# Reading a nanobody interface, one mutant at a time

The target is an ankyrin repeat domain-containing protein from Rickettsia, and the binder is a nanobody, a single antibody domain that makes most of its contacts through three loops, CDR1, CDR2 and CDR3. Nothing here has been measured in a lab: a model predicts the structures, and its confidence in the interface decides how each change is judged. Whether any of these designs really binds is unknown.

Target sequence: MFEKLIEAIKAENTAEAQKLIAQMDTNELSKVNNDGDTTLSLAVLYRLEKVCELLIPRMSEQAINHIDNQWQHSFKYS

Starting design: QVQLVESGGGLVQAGGSLRLSCAASRRGAVIIKEAWFRQAPGKEREFVAKINAAGTTTTYGDSVKGRFTISRDKGKNTVYLQMDSLKPEDTAVYYCAARAIDFGGGVPIVYDYWGQGTQVTVSS

The two are predicted to dock like this:
Amino acid sequence: MFEKLIEAIKAENTAEAQKLIAQMDTNELSKVNNDGDTTLSLAVLYRLEKVCELLIPRMSEQAINHIDNQWQHSFKYS
Amino acid sequence: QVQLVESGGGLVQAGGSLRLSCAASRRGAVIIKEAWFRQAPGKEREFVAKINAAGTTTTYGDSVKGRFTISRDKGKNTVYLQMDSLKPEDTAVYYCAARAIDFGGGVPIVYDYWGQGTQVTVSS
């Protein structure tokens, strides 16, 4: 299902992406492919705001923090 | 764009309680997580609490653990900080912060947004 979701995101098929996300668990949604992409990082790249909104509460903290590294923007706690 | 507005600050006696609210409005942005920070005069800004987007994972600074509770409204862009058993050392300006993905520019970016702050004063 991860590969199908990636295909839907790259095709900007938001309706199919929503259906797939609803059927997937945290582990499937939080996968990192061989290129270092996550479902969230690709949804950001393709500017799919609704898909991002659906993914963020369903993904592991580690998978979400992966996007922070790609954008090189830190949230400091001091 | 994300805008954060704090409310609920004020004067309270030691041992008392306050609840702070952070109303978020956003346009072309998706919030990843939210947090409360505070800053007392002459001191560095201090982490107070953070909450994930789902509202299921919370983290607290050591000085407030067990006394403060962060939460969010289901389906709304409002985050709360319940402050119980308040002490004079809790006196500070309290800031709401959000980390978000902003789609408003040519390239999406992860950015940190801050509110204006609300004053909390705890008298002995």

Residues are counted straight along each chain. In the predicted starting complex, the nanobody sits mostly against target helices. From CDR1, R26 forms a salt bridge with the target's E53, while V30 packs against E49, C52 and E53. In CDR2, A53 and A54 rest on the target's P57. CDR3 does the most: R99 pairs with D68, I101 and P108 meet V44, F103 covers V44, R47 and E49, and the backbones of F103, G105 and G106 hydrogen-bond to R47.

## 1. A53Y/R99M/G105W

Q: Is the A53Y/R99M/G105W mutant predicted to bind the target more strongly?

A: No, its predicted binding is comparable, so the starting design stays the running best. In CDR3, R99 gives up its salt bridge with the target's D68, but M99 packs against W71, Q72 and F75. That apolar contact may offset the lost charge pairing. W105 loses the backbone hydrogen bond to R47, and in CDR2 Y53 trades packing on P57 for a slight touch on I56.

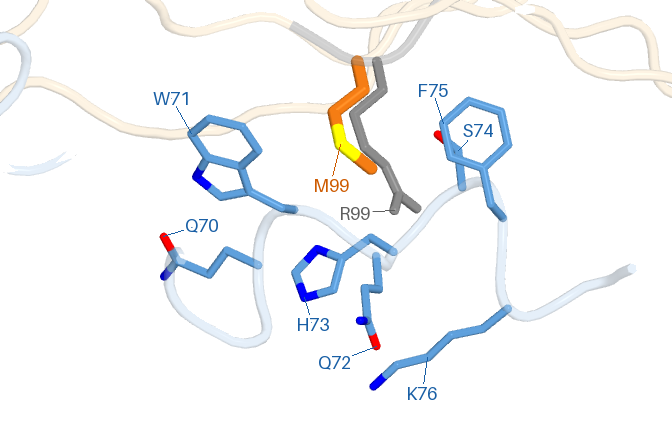
R99M in CDR3, with the old side chain in gray, the new one in orange and target residues including W71, Q72 and F75 in blue. Only one of the repeated predictions is pictured each time, with dashes for its possible hydrogen bonds; the text follows the consensus of the predictions, so the two can differ.

## 2. G28I/P108G/D112G

Q: Would the G28I/P108G/D112G mutant be preferred over the running best for engaging the target?

A: No, the running best is predicted to bind better, and it stays. The model finds no dependable placement for this mutant, so its new contacts can't be read. Before the change, G28 in CDR1 only grazes the target's E49, while in CDR3 P108 packs on V44 and D112 on F75. Glycine has no side chain to cover V44, which may be part of the problem, though the three substitutions can't be separated.

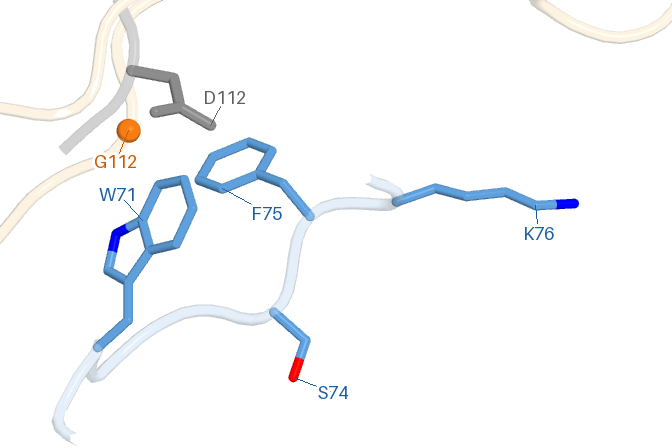
D112G in CDR3, shown with target residues W71, S74, F75 and K76.

## 3. K33I/A54E/G106D

Q: How does predicted affinity change with K33I/A54E/G106D?

A: Predicted affinity falls by a large margin, and the starting design remains the running best. Again no trustworthy pose emerges. In the running best, K33 in CDR1 lies lightly against the target's N65 and Y77, A54 in CDR2 packs on P57, and G106 in CDR3 offers R47 a backbone hydrogen bond. A charged glutamate is probably a poor partner for apolar P57, but any of the three substitutions could be responsible.

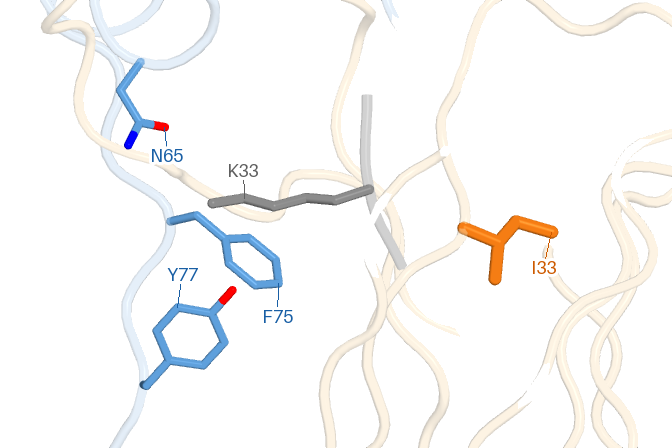
K33I in CDR1, with the mutant laid onto the earlier design's pose beside target residues N65, F75 and Y77.

## 4. G28R/I32L/G106P

Q: Does the G28R/I32L/G106P mutant show enhanced affinity over the running best?

A: Yes, its predicted affinity is plainly enhanced, and all three substitutions carry forward. In CDR1, R28 now forms a salt bridge with the target's E49, although it also lies near the like-charged R47. L32 packs on I56, I64 and I67, where I32 only brushed the first two. P106 in CDR3 loses the backbone hydrogen bond to R47. The opposite charges of R28 and E49 offer a likely reason for the gain, but the set was not tested apart.

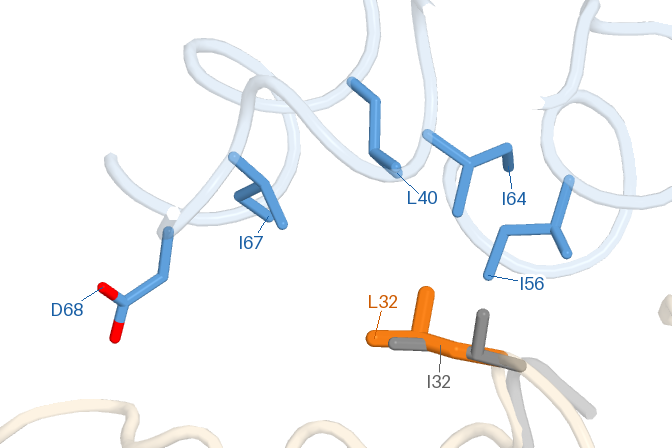
I32L in CDR1, facing target residues L40, I56, I64, I67 and D68.

## 5. L32F/K50I/P108R

Q: Is the L32F/K50I/P108R mutant worth pursuing for binding?

A: No, it is predicted to bind worse, and the running best is unchanged. The whole pose shifts. F32 in CDR1 keeps the target's I56 and I64 but swaps I67 for D68; its bulky ring may suit this aliphatic patch less well than leucine. In CDR2, I50 has no steady contact where K50 had slight ones with E61 and S78. R108 in CDR3 leaves V44 for L45 and W71 and gains a backbone hydrogen bond with Q72. Elsewhere, R28 loses its salt bridge with E49 while R26 gains one there.

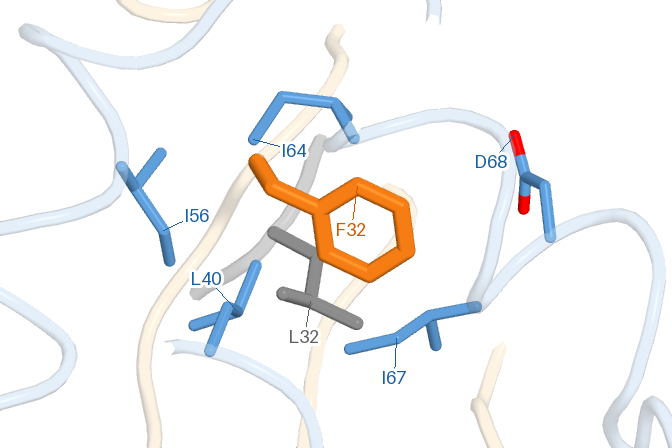
L32F in CDR1, with target residues L40, I56, I64, I67 and D68.

## 6. V30K/R99L/P108Y

Q: Would V30K/R99L/P108Y disrupt binding to the target?

A: Yes, binding is predicted to be badly disrupted, and the running best holds. The model can't place the mutant with confidence. In the running best, V30 in CDR1 packs on the target's C52, E53 and I56, while in CDR3 R99 packs on F75 and P108 on V44. Lysine's charge may sit badly among the apolar parts of the V30 site, even with E53 close by. The shared result leaves the blame undivided.

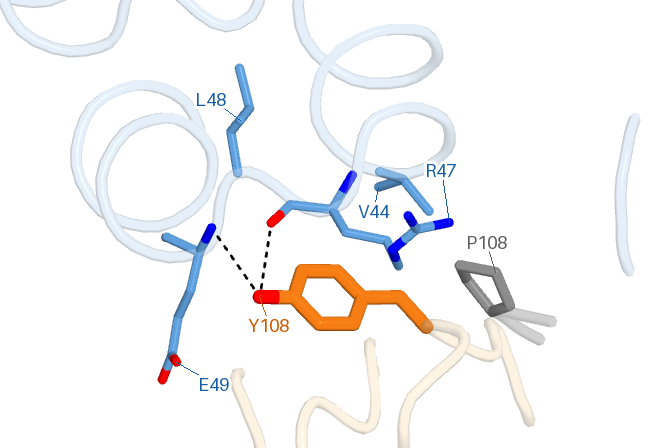
P108Y in CDR3, near target residues V44, R47, L48 and E49.

## 7. K33R/I109V/D112S

Q: Is the K33R/I109V/D112S mutant predicted to bind the target more strongly?

A: Yes, it is predicted to bind plainly more strongly, and it becomes the running best with all three substitutions. In CDR1, K33 only skimmed the target's E61 and N65, whereas R33 hydrogen-bonds to N65 and forms a salt bridge with D68. That new charge pairing plausibly helps. In CDR3, V109 gains packing on H73, while S112 gives up D112's contact with F75 and keeps just a light touch on Y77.

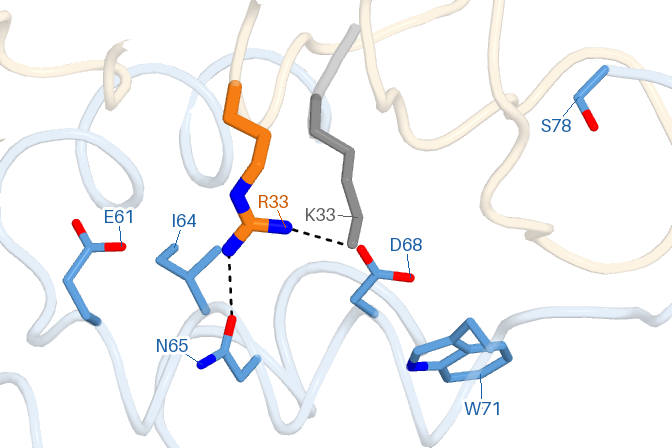
K33R in CDR1, among target residues E61, I64, N65, D68, W71 and S78.

## 8. R99K/F103L

Q: Would the R99K/F103L mutant be preferred over the running best for engaging the target?

A: No, the running best is predicted to bind better, and it stays. Both substitutions are in CDR3, and both keep their listed partners: K99 still pairs with the target's D68, and L103 still packs on V44, R47 and E49 with its backbone hydrogen bond to R47. Leucine is smaller than phenylalanine and lacks its ring, so it may fill the site less well. Elsewhere R28 loses its salt bridge with E49 and R26 picks one up, so the contacts explain the decline only in part.

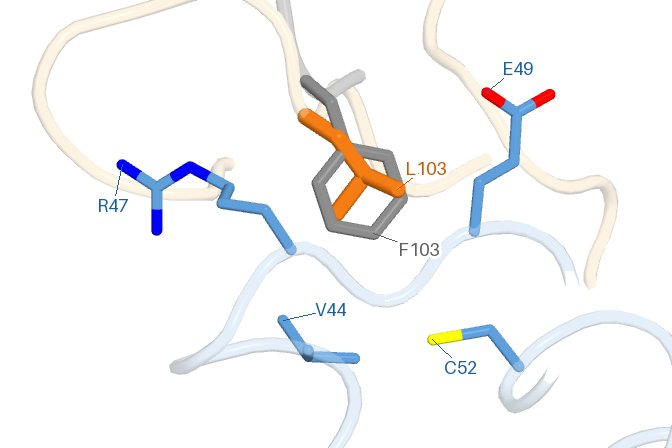
F103L in CDR3, over target residues V44, R47, E49 and C52.

## 9. I101L/Y111K

Q: How does predicted affinity change with I101L/Y111K?

A: Predicted affinity rises plainly, and both CDR3 substitutions carry forward. The direct contacts don't explain why. L101 keeps the target's V44 but loses I67, and K111 has no steady contact where Y111 packed on Y77. The gains lie nearby: P106 recovers a backbone hydrogen bond to R47, and V110 now packs on I67.

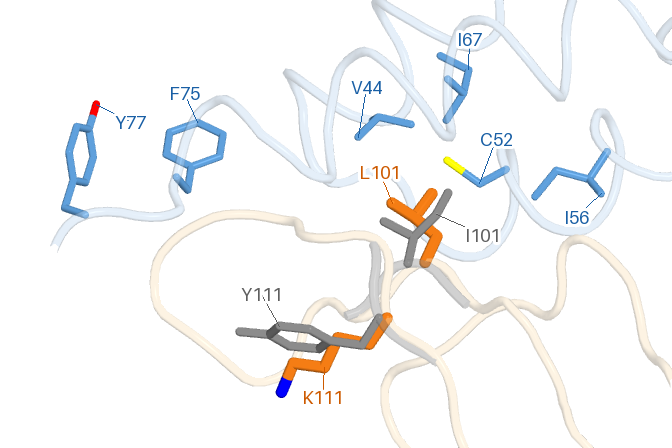
I101L and Y111K in CDR3, with target residues V44, C52, I56, I67, F75 and Y77.

## 10. V30I/G105R/V109Y

Q: Does the V30I/G105R/V109Y mutant show enhanced affinity over the running best?

A: Yes, predicted affinity is plainly enhanced, and the mutant becomes the running best. In CDR3, R105 keeps the backbone hydrogen bond to the target's R47, while its new side chain hydrogen-bonds to the backbone of F75 and packs on F75 and S78. Glycine had no side chain to do this, a plausible source of the gain. Y109 packs on S74 and F75 where V109 barely met W71. In CDR1, I30 keeps E53 and I56 but drops C52. The three arrive together, so none can claim the credit.

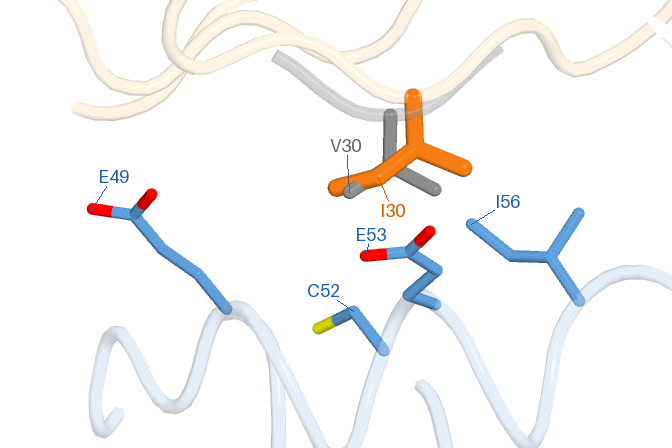
V30I in CDR1, beside target residues E49, C52, E53 and I56.

## 11. F103Y/Y109L/V110T

Q: Is the F103Y/Y109L/V110T mutant worth pursuing for binding?

A: No, it is predicted to bind far worse, and the running best stays. All three substitutions are in CDR3. Y103 gains a hydrogen bond to the target's E49 but no longer packs on V44 or C52; its polar hydroxyl may suit that apolar side poorly. L109 leaves S74 and F75 for H73. T110 adds hydrogen bonds, including one to D68, while keeping its packing on D68 and W71. Extra polar contacts evidently don't guarantee a better prediction.

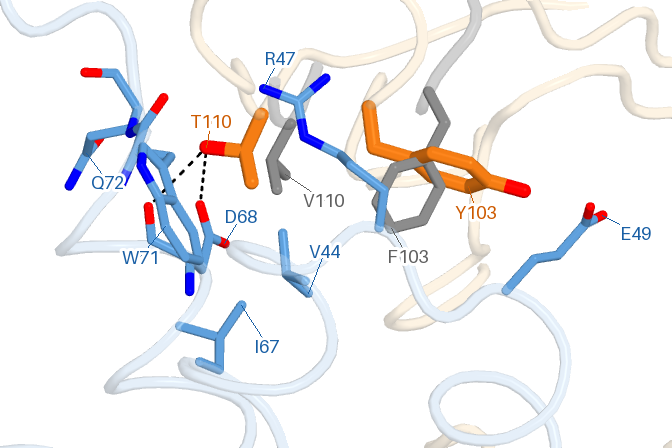
V110T and F103Y in CDR3, with target residues V44, R47, E49, I67, D68, W71 and Q72.

## 12. F103I/Y109F

Q: Would F103I/Y109F disrupt binding to the target?

A: Yes, binding is predicted to be strongly disrupted, and the running best is kept. I103 holds on to the target's R47 and E49 but loses V44, C52 and the backbone hydrogen bond to R47. Its smaller, ringless side chain probably covers less of the site. F109, also in CDR3, keeps F75 and loses S74. Nearby, R105 drops its contacts with F75, so the damage reaches beyond the two changed positions.

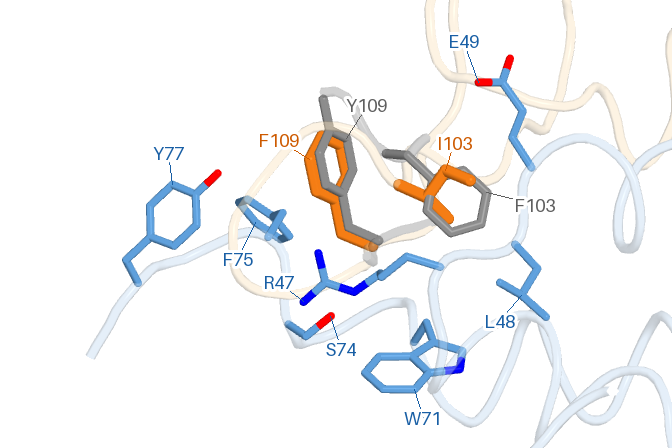
F103I and Y109F in CDR3, near target residues R47, L48, E49, W71, S74, F75 and Y77.

## 13. R28G/R105G/Y109I

Q: Is the R28G/R105G/Y109I mutant predicted to bind the target more strongly?

A: No, it is predicted to bind far more weakly, and nothing carries forward. G28 in CDR1 can't maintain the salt bridge with the target's E49, a likely cost. In CDR3, G105 keeps its backbone hydrogen bond to R47 but loses the side chain's contacts with F75 and S78, and I109 moves from S74 and F75 to H73. How much each substitution costs remains unclear.

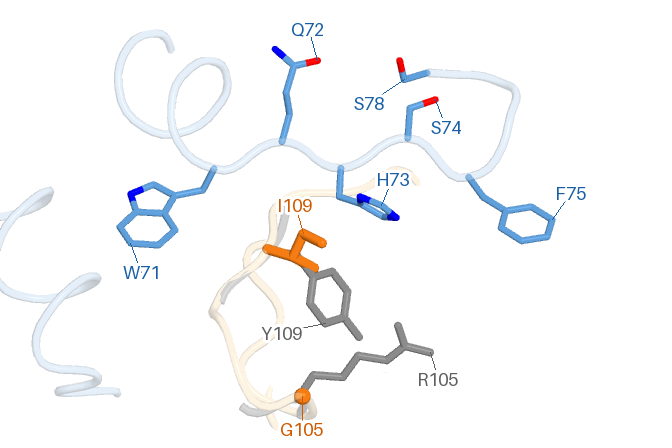
R105G and Y109I in CDR3, with target residues W71, Q72, H73, S74, F75 and S78.

## 14. R26Y/Y109I/V110S

Q: Would the R26Y/Y109I/V110S mutant be preferred over the running best for engaging the target?

A: No, the running best is predicted to bind far better. In CDR1, R26 forms a salt bridge with the target's E53; neutral Y26 can't replace it and finds no steady contact, which may weaken that edge. In CDR3, I109 barely reaches W71 and S74. S110 gains a hydrogen bond to D68 and still packs on D68 and W71, but loses the backbone hydrogen bond with W71. R105 also lets go of F75.

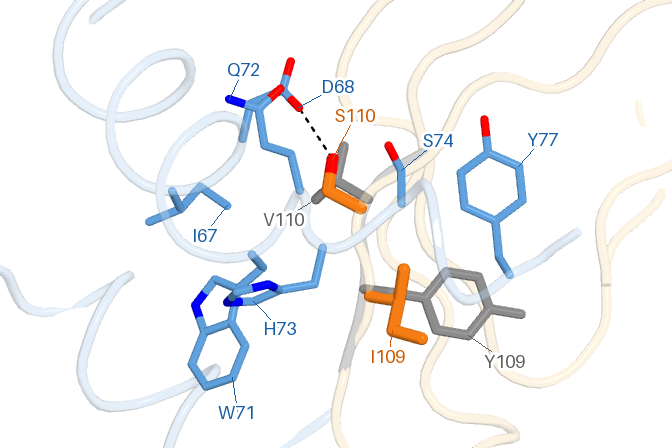
V110S and Y109I in CDR3, among target residues I67, D68, W71, Q72, H73, S74 and Y77.

## 15. F103L/P106K/P108L

Q: How does predicted affinity change with F103L/P106K/P108L?

A: Predicted affinity falls sharply, and the running best stands. The pose shifts. L103 keeps its backbone hydrogen bond to the target's R47 and its packing on E49, but loses V44 and C52, perhaps because leucine is smaller than phenylalanine. K106 retains the backbone hydrogen bond to R47. L108 packs on V44, R47 and W71 but loses its backbone hydrogen bond to S74. All three changes are in CDR3, and their effects can't be teased apart.

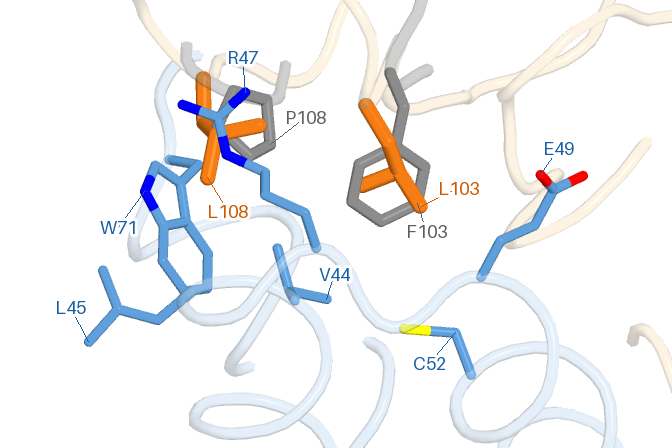
P108L and F103L in CDR3, with target residues V44, L45, R47, E49, C52 and W71.

## 16. L101D/F103N

Q: Does the L101D/F103N mutant show enhanced affinity over the running best?

A: No, predicted affinity is greatly diminished, and the running best is retained. No reliable pose remains to compare. In the running best, L101 packs on the target's V44 and C52, and F103 covers V44, R47, E49 and C52. Both CDR3 substitutions put polar side chains against this largely apolar patch, and D101 adds a charge; that mismatch is a reasonable suspect.

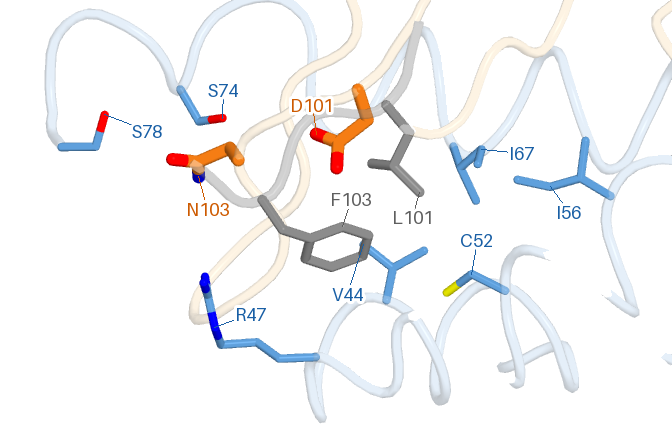
F103N and L101D in CDR3, with the mutant laid onto the earlier design's pose beside target residues V44, R47, C52, I56, I67, S74 and S78.

## The design that comes out ahead

The overall best is the V30I/G105R/V109Y mutant, built on the earlier accepted substitutions. It is predicted to bind far better than the starting design.

Final design: QVQLVESGGGLVQAGGSLRLSCAASRRRAIILREAWFRQAPGKEREFVAKINAAGTTTTYGDSVKGRFTISRDKGKNTVYLQMDSLKPEDTAVYYCAARALDFGRPVPYVKSYWGQGTQVTVSS

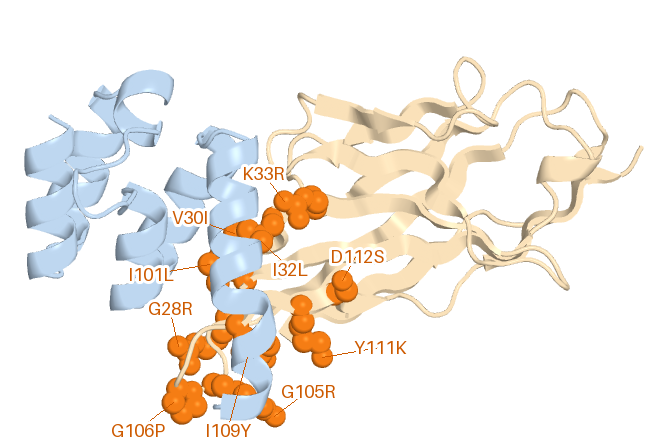
The whole final complex, with the target in pale blue, the binder in pale orange and the side chains that differ from the start as orange spheres.

## What this target wants from a binder

The predictions favor a CDR1 that mixes charge with grease. Arginines at 26, 28 and 33 face the target's acidic E53, E49 and D68, while aliphatic side chains at 30 and 32 cover I56 and its neighbors. Isoleucine at 30 and leucine at 32 belong to the best design; lysine at 30 and phenylalanine at 32 appear only in mutants that lose ground. In CDR2, small alanines at 53 and 54 rest on P57. Tyrosine at 53 is tolerated in a mutant that comes out level, while glutamate at 54 appears in one that fares far worse.

In CDR3, F103 is the clearest position to leave alone. Leucine, isoleucine, tyrosine and asparagine all occur in weaker predictions, though never as single changes. Leucine at 101 suits V44 and C52, and aspartate there looks unwise. Arginine at 105 and tyrosine at 109 reach toward F75, and valine at 110 packs on D68 and W71. Proline at 108 is also best kept, since every mutant that replaces it does worse. Arginine at 99 is a sensible default, but its salt bridge is not clearly essential: methionine comes out level in company, while lysine keeps the bridge in a mutant that does worse.

What to avoid is charge against the apolar patches, loss of the arginines facing acidic residues, and the assumption that more hydrogen bonds mean better binding. Because the substitutions were tested in groups, these are leanings in the predictions, not proven rules for each position.